Substitutions in a nanobody directed at a Terriglobus acetyltransferase

The target, an acetyltransferase (GNAT) family protein from Terriglobus: MIIRPVEDDDIVPMVKIRAVEWGDEAYWLNRITAYRDGRVSPQFGLPERALFVAVEDDSIVGFVAGNKTTRHNCQGELEWLNVAANKRGRGIADQLIARMGAWFVEQGAGRICVNAAVDNVAARRVYSRCGAEPMNDHWMIWADARRIAPPPSM

The starting nanobody, numbered sequentially along its chain: QVQLQESGGGLVQAGGSLRLSCAASGRTDDLYMVGWFRQAPGKEREFVAAVYWGDGSTYNADSVKGRFTISRDNAKNTVSLQMNSLKPEDTAVYYCAAQLSEGSITTGYTYWGQGTQVTVSS

Modelled complex:
Amino acid sequence: MIIRPVEDDDIVPMVKIRAVEWGDEAYWLNRITAYRDGRVSPQFGLPERALFVAVEDDSIVGFVAGNKTTRHNCQGELEWLNVAANKRGRGIADQLIARMGAWFVEQGAGRICVNAAVDNVAARRVYSRCGAEPMNDHWMIWADARRIAPPPSM
Amino acid sequence: QVQLQESGGGLVQAGGSLRLSCAASGRTDDLYMVGWFRQAPGKEREFVAAVYWGDGSTYNADSVKGRFTISRDNAKNTVSLQMNSLKPEDTAVYYCAAQLSEGSITTGYTYWGQGTQVTVSS
Repeated sequence: MIIRPVEDDDIVPMVKIRAVEWGDEAYWLNRITAYRDGRVSPQFGLPERALFVAVEDDSIVGFVAGNKTTRHNCQGELEWLNVAANKRGRGIADQLIARMGAWFVEQGAGRICVNAAVDNVAARRVYSRCGAEPMNDHWMIWADARRIAPPPSM
Repeated sequence: QVQLQESGGGLVQAGGSLRLSCAASGRTDDLYMVGWFRQAPGKEREFVAAVYWGDGSTYNADSVKGRFTISRDNAKNTVSLQMNSLKPEDTAVYYCAAQLSEGSITTGYTYWGQGTQVTVSS
């Protein structure tokens, strides 16, 4: 398994993974493409952004997206995190989060937020084990992006 | 804590148009999705349309596609539903609803307005 920046041919597989839980493929194709291309940003989002894919046996098995922000007095926001349902429980999400964390450190983003409902137990468990703390019923926060990125000499 | 207040409901003839508004107040910097739902007498509540608050991306239910347009105004913290080519079947109480956490396009709405009546006469 490798983790790398997104390429054009990855978008459709990413949309399929996202839409399983979060809705319509046509909607997500438009929204993810517009985000990646810099045509739109989340509320309070800044232009700087990154998308990474996890690839196993030439297949996209997960992805992560994030951007710089001013939301919640944070400098980074993790926007999306998805792993294919048949590939869960193998640490893919943790590796994607770690890769995004390294990108935030490169961008000088210290405080990172992520939207996850308190009743989304699965998402909150993943973020908590990667070092995020609850901020409220809708958001979690990493106080320091270095806590979610492995040391470079690992 | 977000409060939602609908306005713009009323009586309209079939083929006519109506514009609903939803004003959001409180912690509006936490808005994720805002949508419209409707409930006709004796029927279950159904999804009508939604807008992603961040970038304005929209989704319409098939039953209203091409006739209804949802839009947002971030400066005024409002969402509008332009309803064209109205049919008697569109008669319902229309509810504005919000997600403050990531959810699906049609589920996970935890904050609701009180509703506004739309009546389409034949």

All structures and binding outcomes here were predicted by computer, and none was measured.

Mutant 1. Relative to the starting design, Y52F was predicted to disfavor complex formation. In the binder's CDR2, Y52 had packed against the target's helical R31 and hydrogen-bonded to R31 and E79. Phenylalanine keeps the ring but lacks the hydroxyl, and the mutant could not be placed reliably on the target. A wholly nonpolar side chain may have been a poor neighbor for these charged residues. The starting design remained the running best.

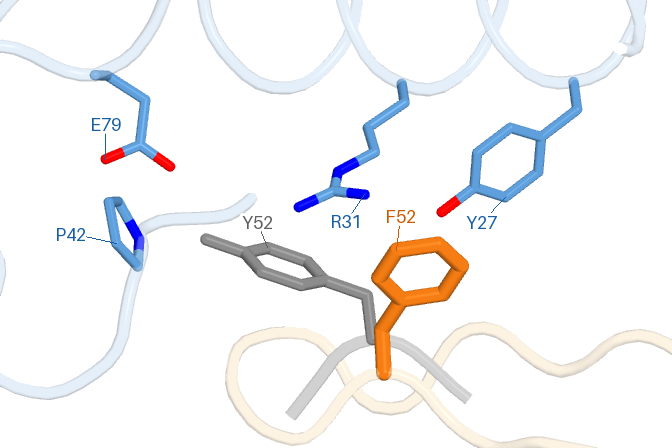
Y52F beside target Y27, R31, P42 and E79, with the old side chain in gray, the new one in orange and the target's residues in blue. Here and below, any dashes link polar atoms that lie close in one sampled model; a bond that most other predictions lack is treated as absent in the text.

Mutant 2. From what the model said, E102L likely diminished binding by a wide margin. E102, in CDR3, had formed a salt bridge with target R18, rested against W22 and hydrogen-bonded through its backbone to N115. With leucine, no dependable binding arrangement emerged. Leucine can offer packing and the same backbone groups, so the missing negative charge was the likeliest cause. The glutamate stayed.

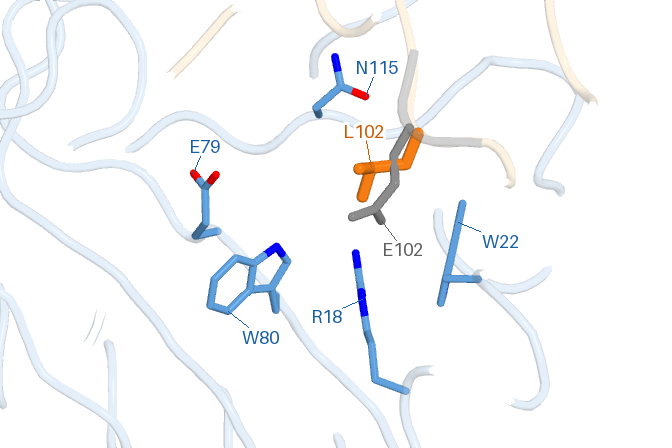
E102L with target R18, W22, E79, W80 and N115.

Mutant 3. The I105V variant seemed, in the prediction, to bind more strongly than the running best. I105 in CDR3 had lain against target G23 and Y27. Valine, one carbon smaller, kept only the contact with Y27, and binder S104 came away from target W22. These losses did not explain the gain, although a shorter hydrophobic side chain may have sat more comfortably against the tyrosine. I105V was carried forward as the new running best.

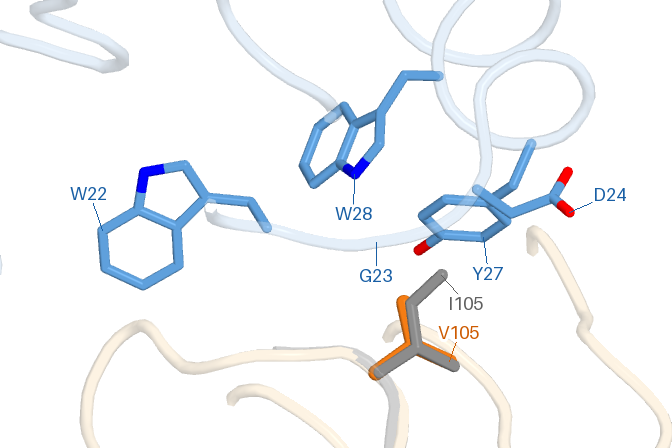
I105V with target W22, G23, D24, Y27 and W28.

Mutant 4. Of the running best and the D29A variant, the better predicted binder was the running best, by far. D29, in CDR1, had leaned on target F44 and made a backbone hydrogen bond to R71, both loop residues. The alanine mutant had no well-defined position on the target. Since alanine has the same backbone groups, the contacts explained little of so large a loss, and the aspartate may also have helped to shape CDR1. It was retained.

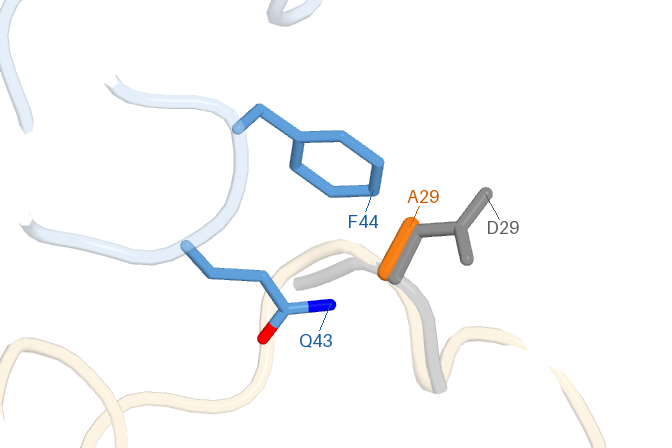
D29A laid onto the earlier design's pose, near target Q43 and F44.

Mutant 5. When Y59P was introduced, computed binding weakened. Y59 of CDR2 had packed against target D24 and Y27. Proline still reached Y27 but not D24, and binder S57 lost its own contact with Y27. The small proline ring probably covered this surface less well than tyrosine, and its constrained backbone may have disturbed the neighboring residues. The running best was unchanged.

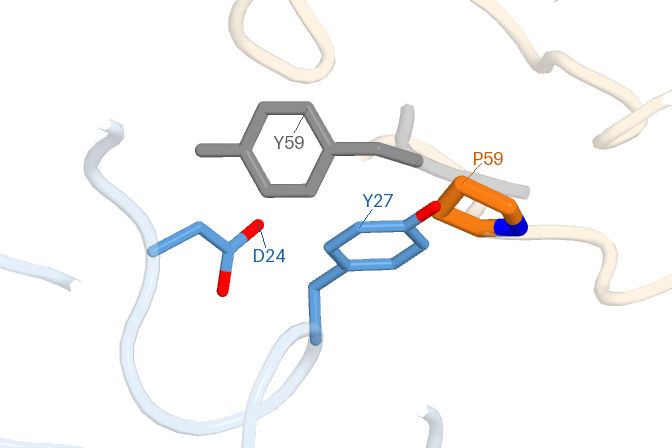
Y59P with target D24 and Y27.

Mutant 6. Carrying T28N, the binder was expected to perform about as well as the running best. T28 in CDR1 had only grazed target Q43, and asparagine made no consistent contact. Binder D29 also lost its contacts with target F44 and R71, and binder W53 its hydrogen bond to Q43, at no evident cost. Position 28 appeared peripheral enough to tolerate an exchange of small polar residues. The substitution was not kept.

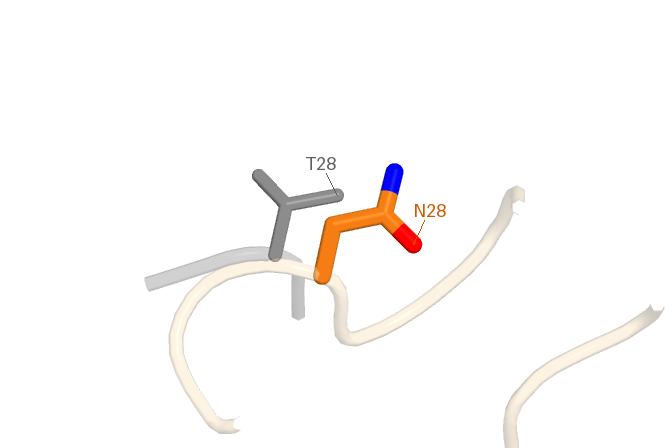
T28N, with no target residue close enough to be drawn.

Mutant 7. Relative to the running best, Y52N seemed to leave predicted complex formation essentially unaffected. The short asparagine gave up the tyrosine's hydrogen bonds to target R31 and E79 and only brushed Y27 and R31. Binder Y32 also lost a hydrogen bond to R31, but binder D55 gained a salt bridge with it, which may have compensated. Taken with Y52F, this suggested that polarity at position 52 mattered more than the ring or the tyrosine's particular bonds. Y52 stayed for the next mutant.

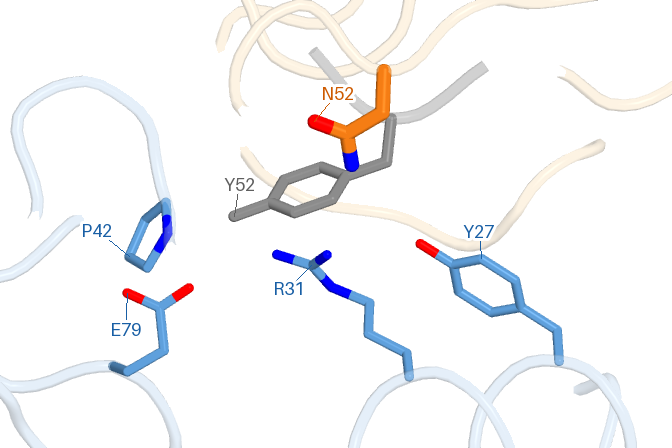
Y52N with target Y27, R31, P42 and E79.

Mutant 8. According to the model, E102Y likely diminished binding severely. The CDR3 glutamate had still paired with target R18, packed on W22 and bonded to N115 through its backbone, whereas the tyrosine mutant found no convincing fit. Tyrosine can pack and form hydrogen bonds, but it is bulky and neutral. As with leucine, the simplest inference was that the site needed a negative charge. The running best stood.

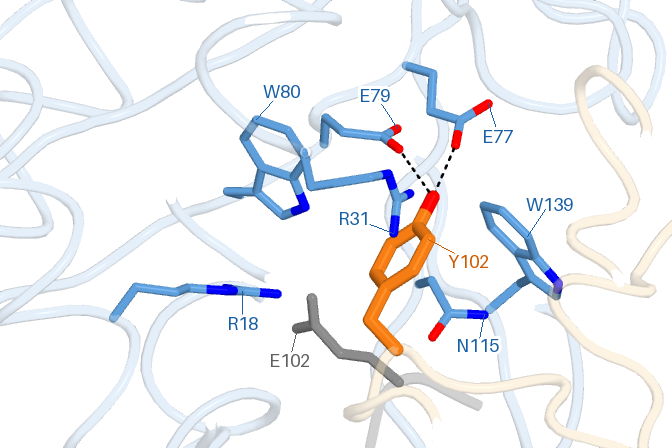
E102Y with target R18, R31, E77, E79, W80, N115 and W139.

Mutant 9. In the model, the D30T variant appeared to bind less strongly than the running best. D30 in CDR1 had hydrogen-bonded to H72 on a target loop. Threonine made no lasting contact, and the adjacent binder D29 let go of target F44 and R71. A neutral, branched side chain was probably a poor replacement for a carboxylate facing the histidine and arginine of this loop. D30 was kept.

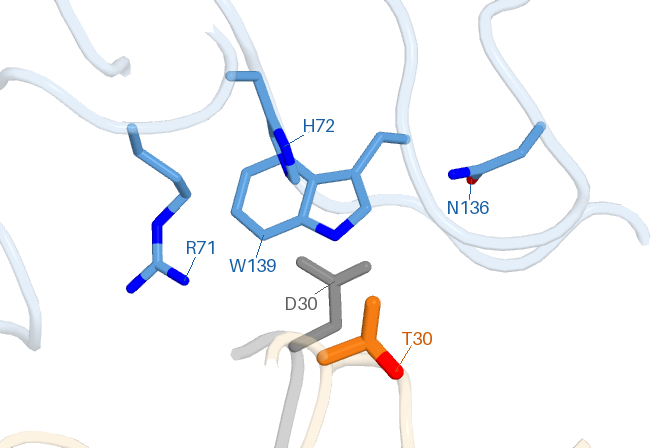
D30T with target R71, H72, N136 and W139.

Mutant 10. Between the running best and the Y59D variant, the prediction heavily favored the running best. Y59 had supplied a broad CDR2 surface against target D24 and Y27, and with aspartate the complex could not be modelled with confidence. Like proline, aspartate removed the aromatic ring, but it also brought a negative charge toward the target's D24. Repulsion added to lost packing could explain why it fared worse than proline. The tyrosine remained.

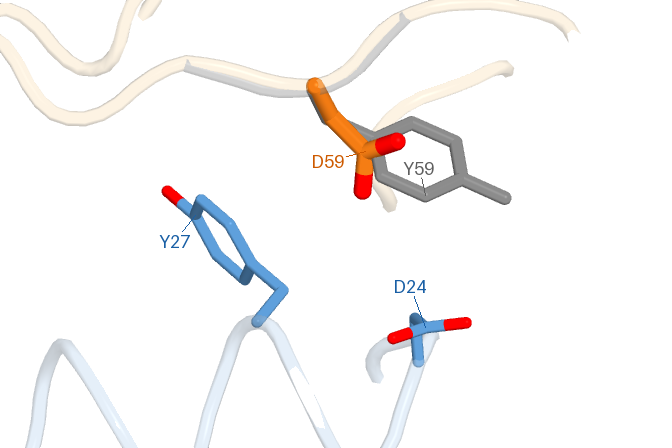
Y59D laid onto the earlier design's pose, near target D24 and Y27.

Mutant 11. When Y52R was introduced, computed binding improved. In place of the tyrosine's hydrogen bonds to target R31 and E79, arginine bonded to Y27, and it still packed against R31 despite their like charges. Binder D30 gained a salt bridge with target R71 and packing against W139, while the backbone hydrogen bond of binder D29 moved from R71 to Q43. Binder Y32 and W53 lost their hydrogen bonds to R31 and Q43, respectively.

A long polar side chain able to reach Y27 seemed to suit this position, in keeping with the phenylalanine and asparagine results, although some of the gain may have come from the rearranged CDR1 contacts. The running best now carried Y52R/I105V.

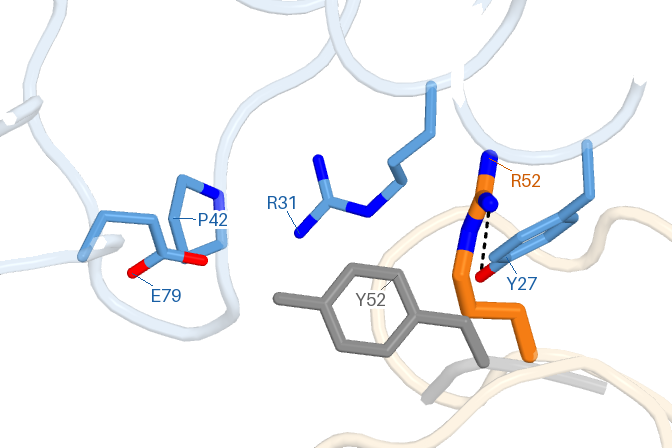
Y52R with target Y27, R31, P42 and E79.

Mutant 12. Carrying D29L, the binder was predicted to be much weaker than the running best. D29 of CDR1 had been touching target F44 and bonding through its backbone to Q43. Leucine might seem a natural partner for a phenylalanine, yet the mutant settled into no reliable pose. Together with D29A, this suggested that hydrophobic packing could not replace whatever the aspartate contributed. The substitution was dropped.

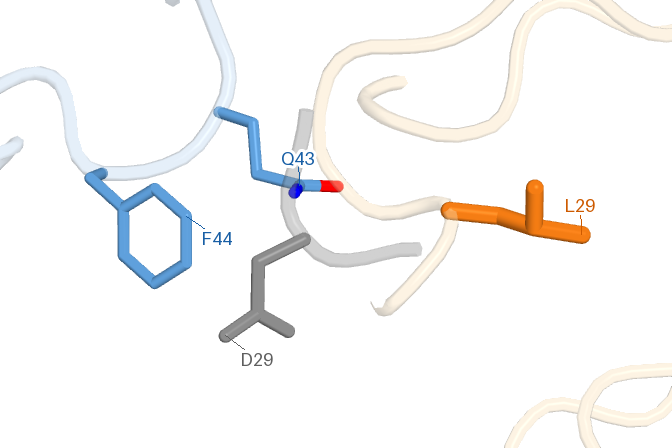
D29L laid onto the earlier design's pose, near target Q43 and F44.

Mutant 13. Relative to the running best, G54F was predicted to favor complex formation strongly. G54 in CDR2, having no side chain, had scarcely reached target Q43. Phenylalanine packed against R31 on the helix and along the loop residues V40, S41, P42 and Q43. Elsewhere, binder D29 lost its backbone bond to Q43, binder Y32 its packing on W139, and binder R52 its packing on R31.

The ring probably filled space that glycine had left empty between the target's helix and loop, burying enough surface to outweigh those losses. Y52R/G54F/I105V became the running best.

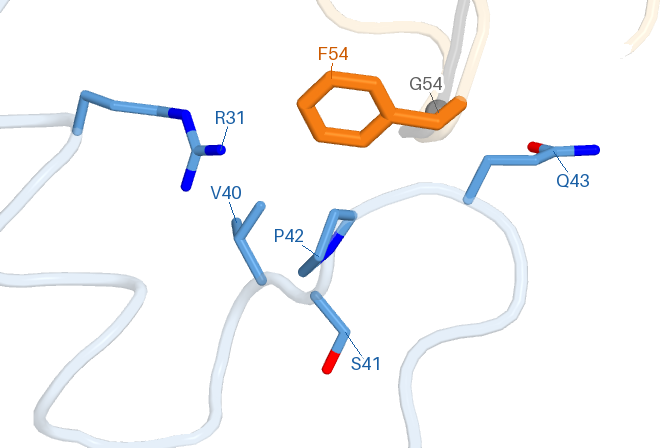
G54F with target R31, V40, S41, P42 and Q43.

Mutant 14. From what the model said, Y32D likely diminished binding greatly. Y32 in CDR1 had made only glancing contact with target R71, E77, N115 and W139, yet the aspartate mutant could not be positioned with any certainty. Such light contacts did not account for the size of the effect. The new charge may have been repelled by target E77, or the ring may have been supporting the binder's own loops. Y32 was retained.

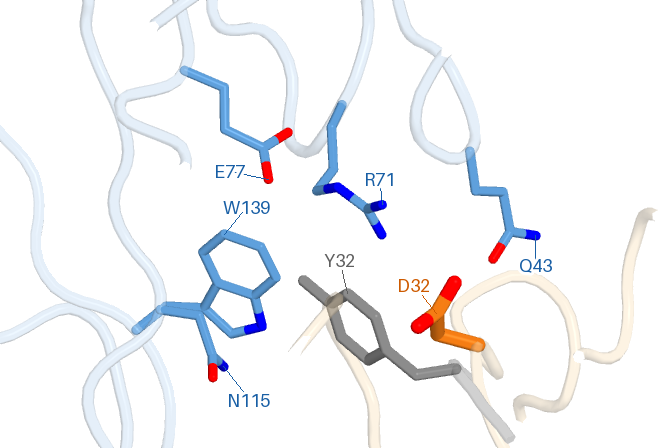
Y32D with target Q43, R71, E77, N115 and W139.

Mutant 15. The D29Y variant was predicted to bind far less strongly than the running best. By this stage the only steady contact of binder D29 was with target F44. Tyrosine could in principle have stacked on that ring, but no credible complex resulted. Small, aliphatic and aromatic replacements had all fared badly, which pointed to a role for the aspartate's charge or its influence on CDR1 shape that the contacts did not reveal. D29 stayed.

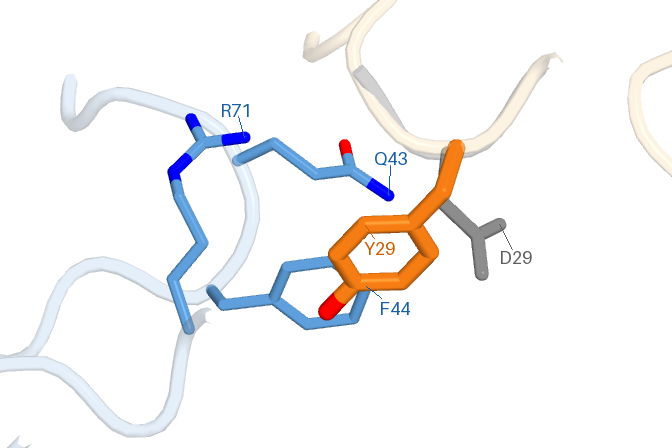
D29Y laid onto the earlier design's pose, near target Q43, F44 and R71.

Mutant 16. Of the running best and the G103Y variant, neither was the clearly better predicted binder. G103 in CDR3 had sat just within reach of target W22, Y27 and W28, and tyrosine packed against W22. Binder E102 gained a hydrogen bond to target Y27, while binder S104 gained a backbone-to-backbone bond with W22 and contact with G23. Binder Y111, however, lost its hydrogen bond to target H138. Gains on one side of CDR3 may have been offset on the other, and the glycine was kept.

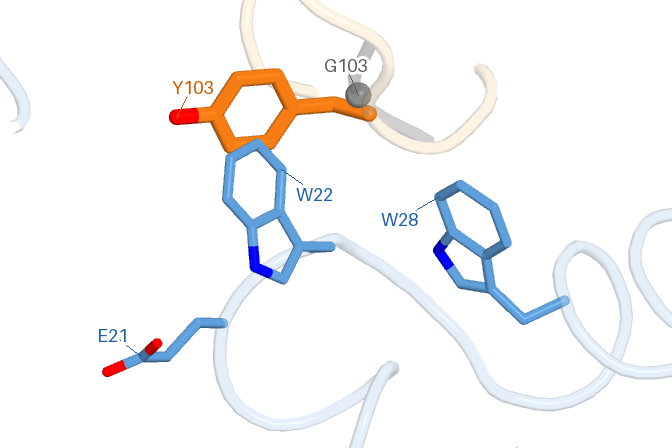
G103Y with target E21, W22 and W28.

Mutant 17. When S101N was introduced, computed binding weakened sharply. S101 in CDR3 had hydrogen-bonded to N115 on a target strand. Asparagine preserved that bond and added packing against N115 and A117. Farther away, however, binder D29 lost contact with target F44, binder D30 its bond to H72, and binder F54 its packing on P42. The larger side chain may have shifted the whole nanobody, so that a local gain cost contacts in CDR1 and CDR2. The serine remained.

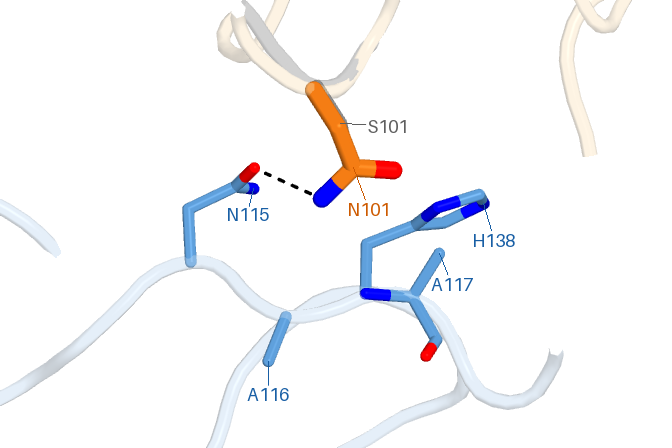
S101N with target N115, A116, A117 and H138.

Mutant 18. Carrying D30G, the binder was expected to be far weaker than the running best. D30 had held CDR1 to the target through a salt bridge with R71, a hydrogen bond to H72 and packing on W139, whereas glycine merely skirted Q43 and R71. Binder M33 and R52 also lost their contacts with target Y27. New hydrogen bonds from binder E102 to Y27 and from binder S104 to the backbone of target W22 did not compensate. As with D30T, losing the carboxylate was the probable cause, perhaps compounded by a more flexible loop. The substitution was not kept.

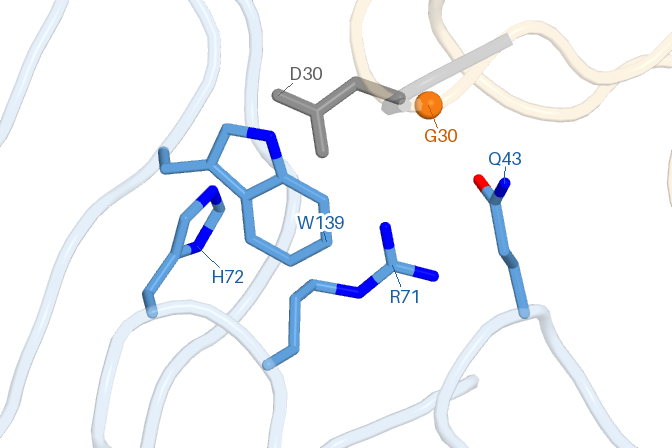
D30G with target Q43, R71, H72 and W139.

The best design overall was Y52R/G54F/I105V, which had a confidently modelled interface and was predicted to bind far better than the starting nanobody.

Its sequence: QVQLQESGGGLVQAGGSLRLSCAASGRTDDLYMVGWFRQAPGKEREFVAAVRWFDGSTYNADSVKGRFTISRDNAKNTVSLQMNSLKPEDTAVYYCAAQLSEGSVTTGYTYWGQGTQVTVSS

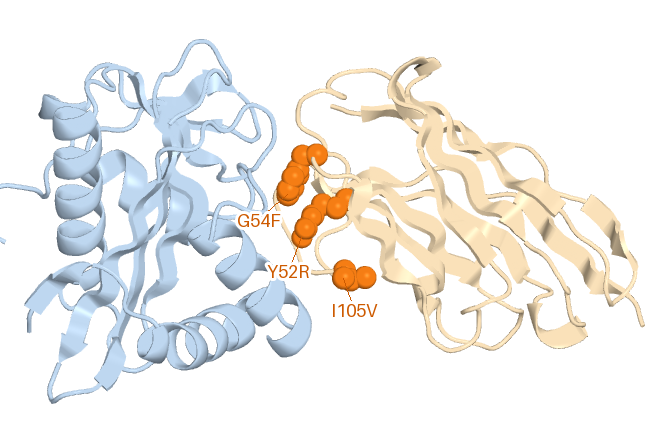
The whole final complex, with the target in pale blue, the binder in pale orange and the side chains changed by Y52R/G54F/I105V as orange spheres.

Against this target, the predictions favored a binder that covered the helical Y27 and R31 and the neighboring loop. The largest gain came from an aromatic ring at binder position 54, packed against target R31 and V40 through Q43. Around target Y27, the preferred binder residues were a long polar arginine at 52, a tyrosine at 59 and a compact hydrophobic valine at 105, with M33 adding packing.

The predictions also favored keeping the binder's acidic residues at 29, 30 and 102. D30 engaged target R71, H72 and W139, and D29 resisted every replacement tried despite its modest contact with F44. E102 had paired with target R18 in earlier models, but in the final one it paired with R31, bonded to W80 and packed on W28, close to the like-charged E79. Its exact partner was therefore less certain than the preference for glutamate. Nearby, a small serine at binder position 101 suited target N115, while binder L100 and Y111, never varied, contacted target H138.

The changes to avoid, by these predictions, were removing any of those carboxylates, placing a nonpolar ring at 52, replacing the tyrosines at 32 or 59 with aspartate, putting proline at 59, and enlarging 101 to asparagine. Added contacts, as at 101 and 103, brought no predicted benefit when they came with losses elsewhere in the interface.